Q: The target is a DUF4435 domain-containing protein from Enterobacterales, and the binder is a helical minibinder of 82 residues.

Target sequence: MNPTMDFVQAYGQMEGLNFAFKNIIVEGTTDVQLFELAAKKELEITGIDLLGNELAFIPSGDRERGGTNGVIRQLITLRNISRTLLSSNGMPKYRFVGLFDNDYAGKQATIHARKLDSSMIEYKDYFRIHPIMPIPGNLLPEIIKNCFERENINYKNLDWELEDYLPQAFINAFIDESPKSVSKTTSSVDKIHRDFTTDGKVFLHKFVHKYADHNDLVEVINVIKAIRAYLNIRS

Starting binder: MKELEKLTFKQQSKLMMEAVKNDPDLTELAIKLQKAGTEASKIKVASEILDYINDNKVENVQEVQLLAIAMLRKILDGKYND

A model of the two together, with the target as the first chain:
Amino acid sequence: MNPTMDFVQAYGQMEGLNFAFKNIIVEGTTDVQLFELAAKKELEITGIDLLGNELAFIPSGDRERGGTNGVIRQLITLRNISRTLLSSNGMPKYRFVGLFDNDYAGKQATIHARKLDSSMIEYKDYFRIHPIMPIPGNLLPEIIKNCFERENINYKNLDWELEDYLPQAFINAFIDESPKSVSKTTSSVDKIHRDFTTDGKVFLHKFVHKYADHNDLVEVINVIKAIRAYLNIRS
Amino acid sequence: MKELEKLTFKQQSKLMMEAVKNDPDLTELAIKLQKAGTEASKIKVASEILDYINDNKVENVQEVQLLAIAMLRKILDGKYND
Repeated sequence: MNPTMDFVQAYGQMEGLNFAFKNIIVEGTTDVQLFELAAKKELEITGIDLLGNELAFIPSGDRERGGTNGVIRQLITLRNISRTLLSSNGMPKYRFVGLFDNDYAGKQATIHARKLDSSMIEYKDYFRIHPIMPIPGNLLPEIIKNCFERENINYKNLDWELEDYLPQAFINAFIDESPKSVSKTTSSVDKIHRDFTTDGKVFLHKFVHKYADHNDLVEVINVIKAIRAYLNIRS
Repeated sequence: MKELEKLTFKQQSKLMMEAVKNDPDLTELAIKLQKAGTEASKIKVASEILDYINDNKVENVQEVQLLAIAMLRKILDGKYND
């Protein structure tokens, strides 16, 4: 091991992962790529780097090592190897937070995570993405929880994943080209969730990278900004 | 690391016992890990091993750390009763 490399950096080198000081572990590489595209478009337009050394999106794994179980495994692993690593000012050097889809699997993942490590707290160590990702005035987990519940009261039974933040006109244009990509559509008030087939998500990812501009990614950018707020990253 | 993940939990545990044989406190933790009866208790003991190697000078620190991480992943996959 390089004498200046800590265990998190060593783990990252072995796993092909690039950690920032604060890290969001997501279910798949397509999620990472969409967040990174959104941050890139924001940087191009505003000059503001939402990622840099301050924030990274980390895939949970590839193939069989991904999904909600992958997020839990990476989160617990990284928390354990980083627990005593301090920066020069005596504060924890790294932070790791899991991000689940808001569906049955994601809800079960939060229950499973608590059973495996009861020190983990929802709205601190992991989140489920919601139609509205509110920015609270206070970072106490209970206050963040209440803010999520209040802002999302009309959507409590609506499944939600990252692709649902794309504008309906953009998604409709994609569906016009690839109509078999959607297996189910559900809605609540003004929000629409679509279940994509596995191939459909691949095609959507390609369509997004080819055609999406900054305006198409504003809501994803807002999710990144909310995440930065939850992690207390200076804006 | 990838080679360690191919091993069963029992095989990993055997390598851990050899790696820690010169440290009585780590040996005790490695035995405790083998004997812990639930997934949650095994995770807790694996965490104790990682805490120990962070707080103490350990002869085979990199090997013990990699084994502890590989064993933790087996535990999380439910593959520890081989």

Where do the two meet?

A: The site is mostly helical. Target Phe7, Tyr11, Met14, Ile76, Ile81 and Leu116 offer hydrophobic surface, alongside polar Asn80 and Thr84 and charged Glu15, Arg65, Arg73 and Arg83. The binder approaches mainly with its fourth and fifth helices. All structures and binding outcomes here are computed, not measured.

Q: What does Q12L do in the first trial?

A: Predicted binding is essentially unchanged. Position 12 lies in the binder's second helix, where neither glutamine nor leucine keeps any lasting contact with the target. The starting design stays.

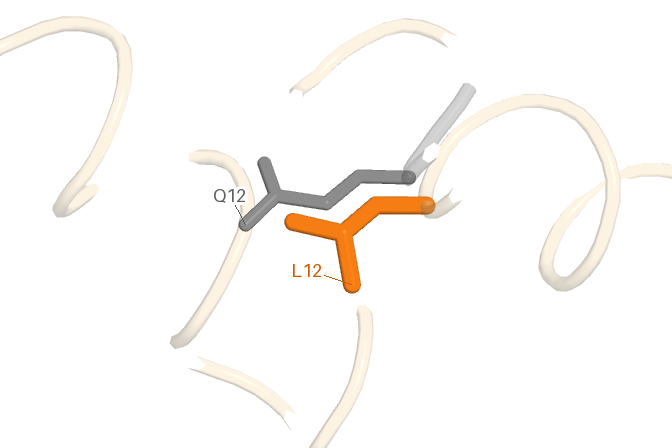
Q12L, with no target residue near enough to draw; close-ups show the old side chain in gray, the new in orange and target residues in blue. Here and below, any dashes link polar atoms that lie close in one sampled model; the discussion ignores those that don't recur across predictions.

Q: How about N54L/L72D?

A: The predicted effect is negative, so the pair is dropped. Binder Asn54, in the fourth helix, hydrogen-bonds to target Thr84, while binder Leu72, in the fifth, rests against target Asn80. The variant cannot be placed reliably on the target. Losing a hydrogen bond or burying a charge could each be costly, but this trial cannot separate them.

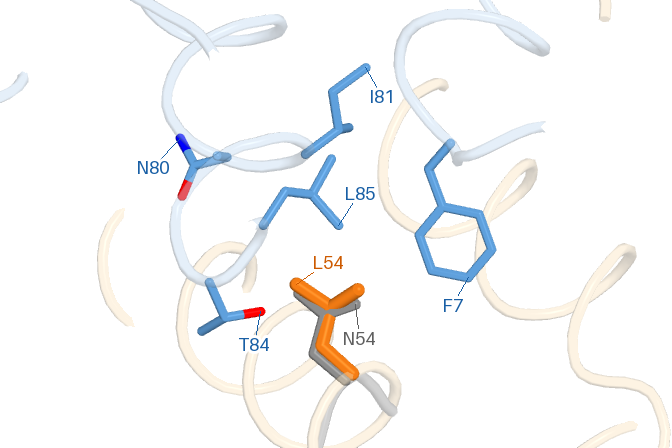
N54L, overlaid on the earlier design's pose, with target Phe7, Asn80, Ile81, Thr84 and Leu85.

Q: What happens with I43M/L50F?

A: It is predicted to improve binding greatly. Both mutations lie in the fourth helix. Where binder Leu50 meets only target Asn80, Phe50 also reaches Phe7 and Ile81. Binder Met43 gives up isoleucine's contact with target Leu116 and merely grazes Ile76 and Asn80. The aromatic ring plausibly fills the interface better, though the gain belongs to the pair. This becomes the best design so far.

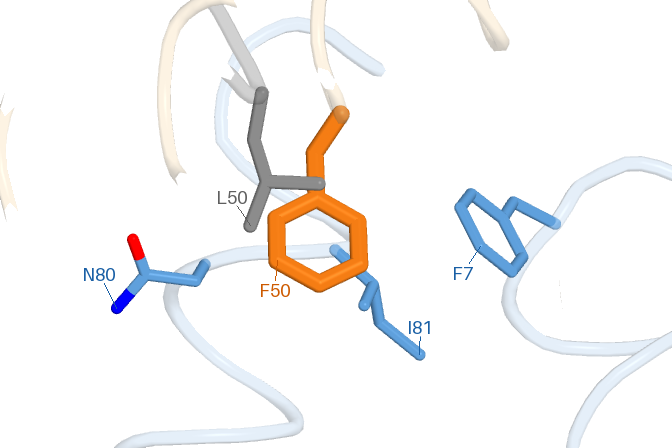
L50F with target Phe7, Asn80 and Ile81.

Q: And Q65L on that design?

A: That is predicted to impair binding. Binder Gln65, in the fifth helix, lies against target Phe7 and Met14, whereas leucine keeps only Phe7. Binder Phe50 also loses touch with target Phe7, suggesting that the branched side chain disturbs nearby packing. Gln65 stays.

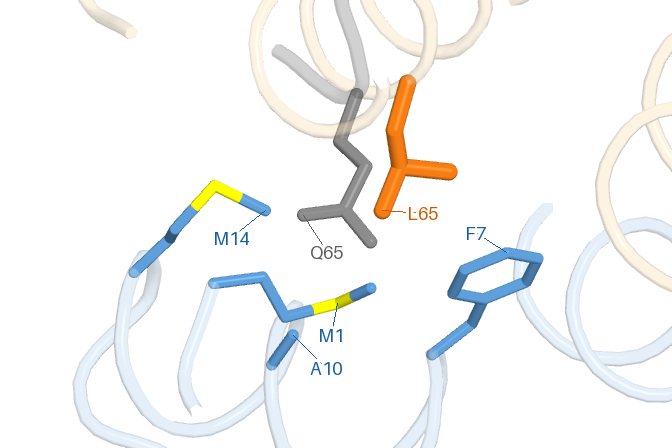
Q65L with target Met1, Phe7, Ala10 and Met14.

Q: What about Q65T/L76M?

A: Together they have a negative predicted effect. Binder Thr65 keeps target Phe7 but trades Met14 for Met1. Farther along the fifth helix, Met76 retains leucine's contacts with target Arg73 and Ile76 and adds a backbone hydrogen bond to that arginine. However, the binder shifts, separating its Phe50 from target Asn80 and its Asp51 from target Thr84, which may outweigh the new contacts. Neither mutation is kept.

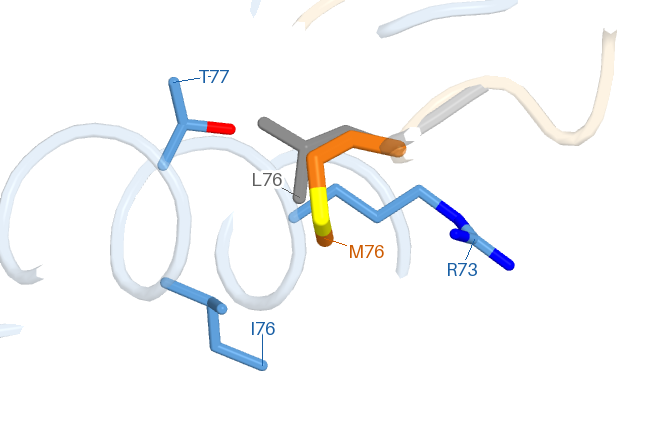
L76M, with the old binder overlaid on the new pose, beside target Arg73, Ile76 and Thr77.

Q: How does I69Y fare?

A: The predicted effect is strongly negative. Binder Ile69, in the fifth helix, nestles against target Phe7 and Tyr11, and with tyrosine there is no dependable model of the complex. The space is probably too tight for a large ring, and Ile69 stays.

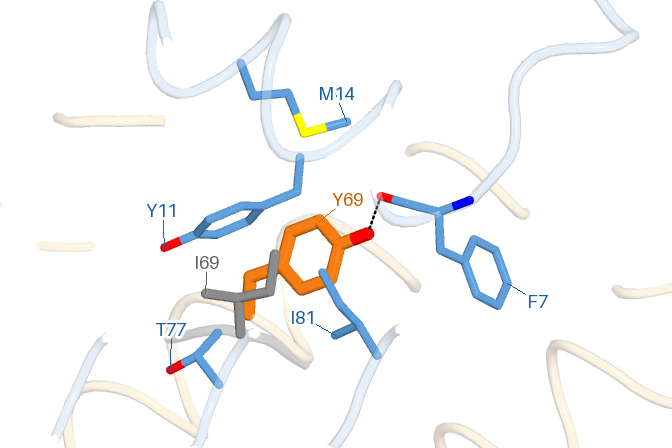
I69Y with target Phe7, Tyr11, Met14, Thr77 and Ile81.

Q: And I69T, at the same position?

A: This one is about neutral for predicted binding. Threonine only brushes target Phe7, Tyr11, Thr77 and Ile81. Target Phe7 loses binder Phe50 and Ile53 but gains binder Leu66, which may partly compensate. The position seems to tolerate a smaller branched side chain much better than a bulky one. With no gain, Ile69 remains.

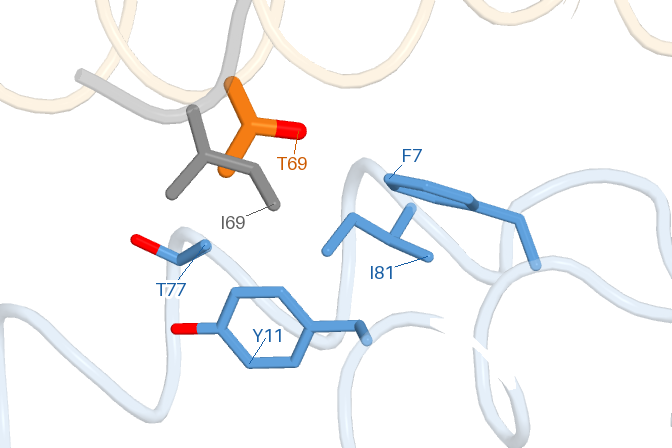
I69T with target Phe7, Tyr11, Thr77 and Ile81.

Q: What does N54W do?

A: It is predicted to impair binding severely. In the best design so far, Asn54 touches target Phe7 and Leu85 and hydrogen-bonds to the backbone of Ile81. With tryptophan, the binder's placement becomes uncertain. Its rigid double ring may not fit here, and the mutation is dropped.

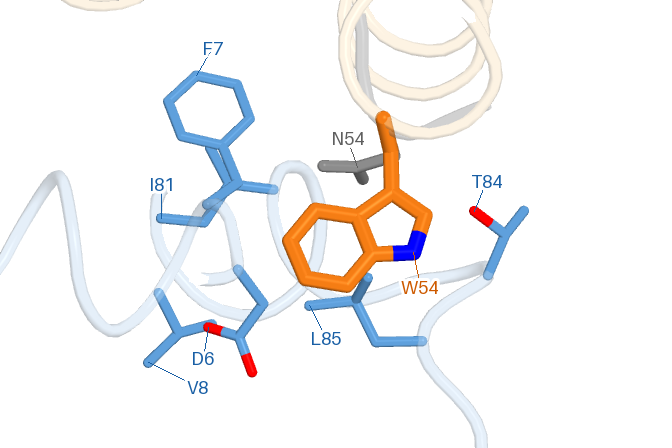
N54W, overlaid on the earlier design's pose, with target residues including Phe7, Ile81, Thr84 and Leu85.

Q: What comes of S47K/Q65L?

A: The pair is predicted to impair binding and is set aside. Binder Ser47, in the fourth helix, hydrogen-bonds to target Asn80, while lysine instead lies against target Arg83. Binder Leu65 again loses target Met14. Since Q65L is unfavorable alone, the lysine's own effect is unclear.

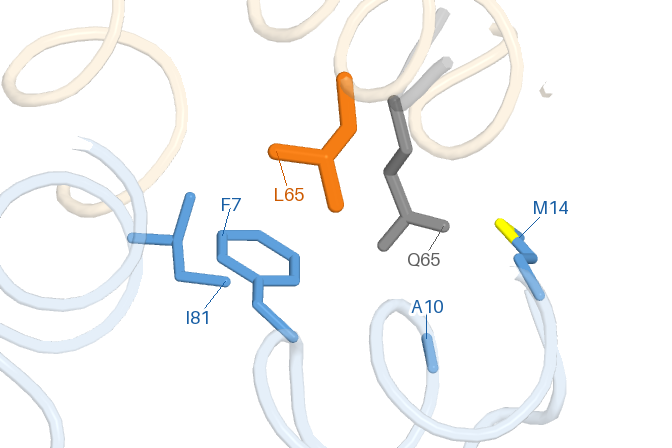
Q65L with target Phe7, Ala10, Met14 and Ile81.

Q: How about D77N?

A: Its predicted effect is negative. Binder Asp77, in the fifth helix, forms a salt bridge with target Arg73, and asparagine makes only a hydrogen bond there. As the two side chains are nearly the same size, the lost charge is the likely cause. Asp77 stays.

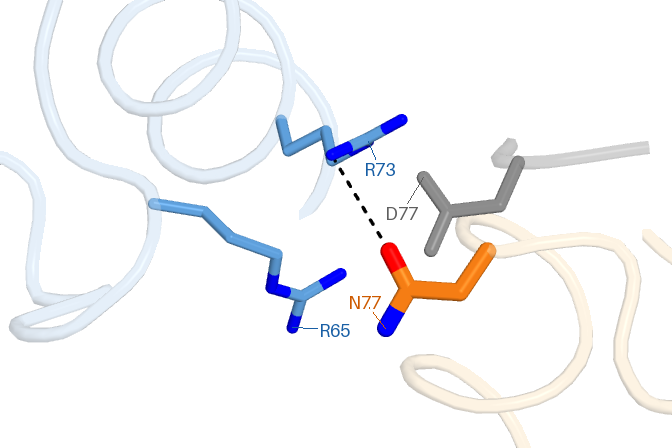
D77N with target Arg65 and Arg73.

Q: What does N54R do?

A: The predicted effect is strongly positive. Binder residue 54 leaves target Phe7, Leu85 and the Ile81 backbone to lie along Arg83, Thr84 and Leu86. Binder Phe50 and Ile53 also gain target Thr84, though Phe50 loses target Phe7. Arginine's long, flexible chain may follow this surface as tryptophan cannot. With target Arg83 also positively charged, shape is a likelier explanation than attraction between charges. N54R joins I43M/L50F in the best design so far.

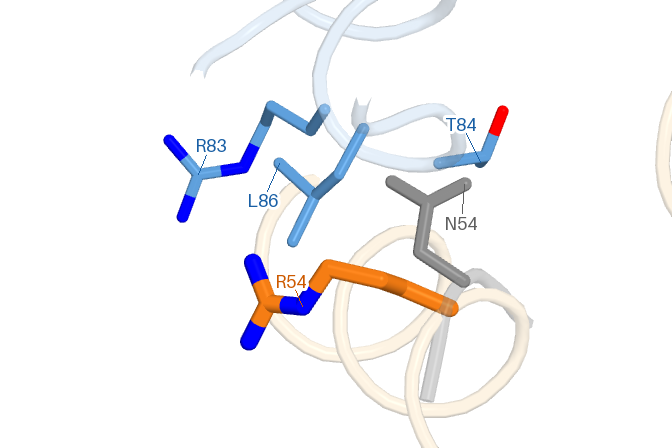
N54R, with the old binder overlaid on the new pose, beside target Arg83, Thr84 and Leu86.

Q: And F50R/R73Y?

A: These mutations are predicted to impair binding greatly. Before them, binder Phe50 covers target Asn80, Ile81, Arg83 and Thr84. Binder Arg73, in the fifth helix, hydrogen-bonds to target Tyr11 and Gln74 and leans on the target's own Arg73. The variant has no trustworthy bound arrangement. Burying a charge at position 50 could hurt, but either mutation may be responsible, and both are dropped.

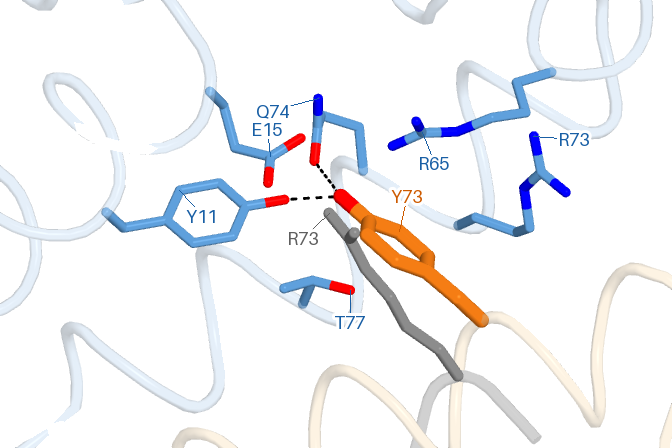
R73Y with target Tyr11, Glu15, Arg65, Arg73, Gln74 and Thr77.

Q: What happens with R73K/L76Q?

A: The predicted effect is large and negative, and neither is kept. Lysine preserves the charge of binder Arg73 but lacks the broad head that bonds to target Tyr11 and Gln74. Glutamine puts a polar group where binder Leu76 meets target Arg73 and Ile76. Either could matter, but the modelled complex is too uncertain to show new contacts.

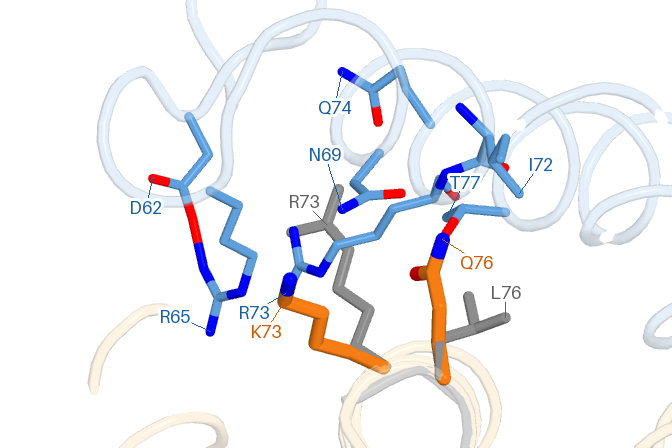
R73K/L76Q, overlaid on the earlier design's pose, with target residues including Arg65, Arg73, Gln74 and Thr77.

Q: What about R73Y alone?

A: By itself it is predicted to impair binding sharply, so binder Arg73 stays. Tyrosine still hydrogen-bonds to target Tyr11 and Gln74, touches target Arg73 and Thr77, and removes a close pairing of positive charges. The contacts therefore do not explain the loss. The result does show that R73Y could account for the outcome of F50R/R73Y.

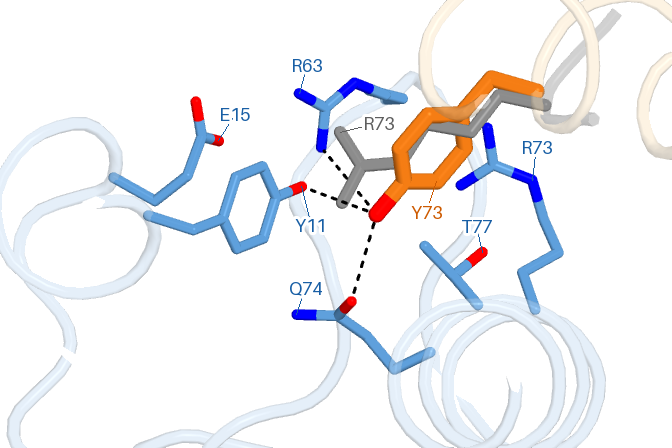
R73Y with target Tyr11, Glu15, Arg63, Arg73, Gln74 and Thr77.

Q: How does M43I fare?

A: Restoring isoleucine has a positive predicted effect and gives the best design so far. Binder Met43 contacts only target Ile76, whereas Ile43 spans Ile76 and Leu116, and binder Ala40 now meets target Leu116 too. The branched side chain seems to suit this hydrophobic patch. This also suggests that L50F drove the gain from I43M/L50F, although N54R has since changed the setting.

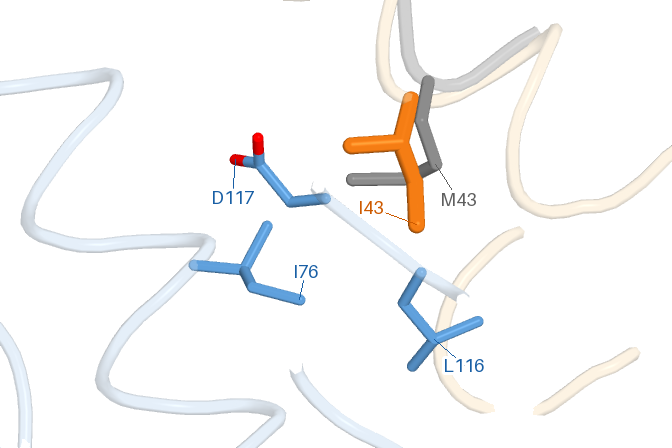
M43I with target Ile76, Leu116 and Asp117.

Q: What comes of L76S/D77E?

A: This trial's predicted effect is negative. Binder Ser76 keeps target Arg73 but loses leucine's contact with target Ile76. Binder Asp77 has salt bridges to target Arg65 and Arg73, while Glu77 scarcely reaches the latter. Keeping the charge apparently does not ensure the geometry, though the two losses cannot be weighed separately. Neither mutation is carried forward.

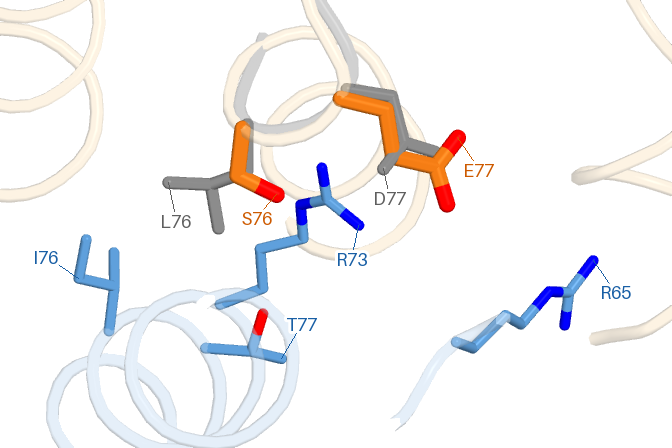
L76S/D77E with target Arg65, Arg73, Ile76 and Thr77.

Q: And A46R/D51M?

A: They are predicted to impair binding heavily and are dropped. In the fourth helix, binder Ala46 lightly touches target Asn80, and binder Asp51 forms a salt bridge with target Arg83. No clear binding position emerges for the variant. Arginine may crowd the interface, and methionine cannot form the salt bridge, but neither mutation is tested alone.

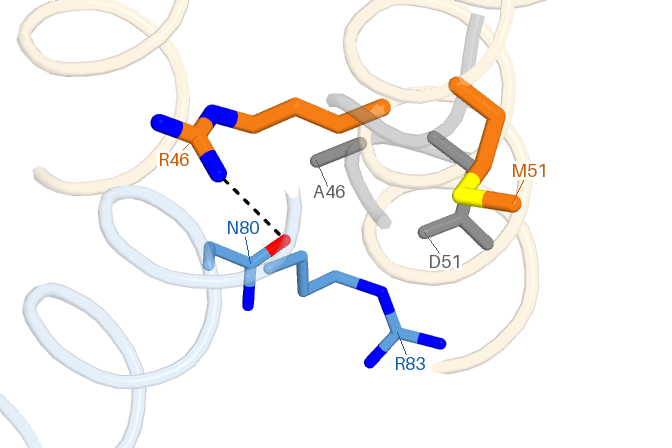
A46R/D51M with target Asn80 and Arg83.

Q: Which design comes out best overall?

A: The one carrying L50F/N54R relative to the start, with position 43 back at isoleucine. Its interface is modelled with confidence, and it is predicted to bind far better than the starting design.

Its sequence is: MKELEKLTFKQQSKLMMEAVKNDPDLTELAIKLQKAGTEASKIKVASEIFDYIRDNKVENVQEVQLLAIAMLRKILDGKYND

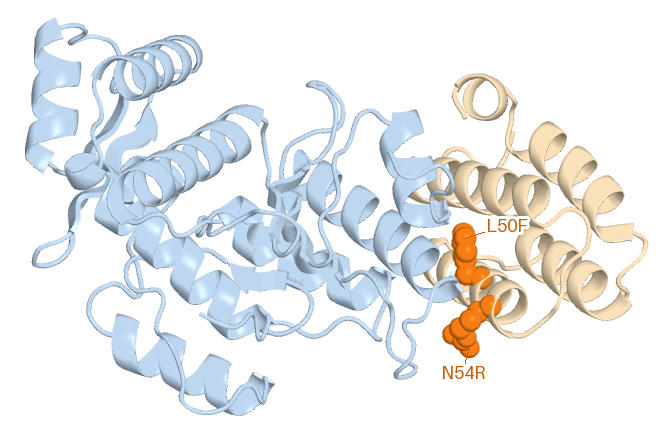
The whole final complex, with the target pale blue, the binder pale orange and the L50F/N54R side chains as orange spheres.

Q: What does this target want from a binder?

A: On the binder's fourth helix, the predictions favor branched Ile43 against target Ile76 and Leu116, aromatic Phe50 over target Asn80 and Ile81, and long, flexible Arg54 along target Arg83, Thr84 and Leu86. Binder Ser47 and Asp51 add polar links to target Asn80 and Arg83, though no trial isolates either.

On the fifth helix, they favor Gln65 by target Phe7 and Thr84, a compact residue at 69, and leucines at 72 and 76 against target Ile76, although those leucines are changed only alongside other mutations. They also favor arginine at binder position 73, which meets target Tyr11 and Glu15 in the final model, and short, acidic Asp77 facing target Arg65 and Arg73.

The predictions argue against large rings at binder positions 54, 69 and 73, leucine at 65, and loss of the charge at 77.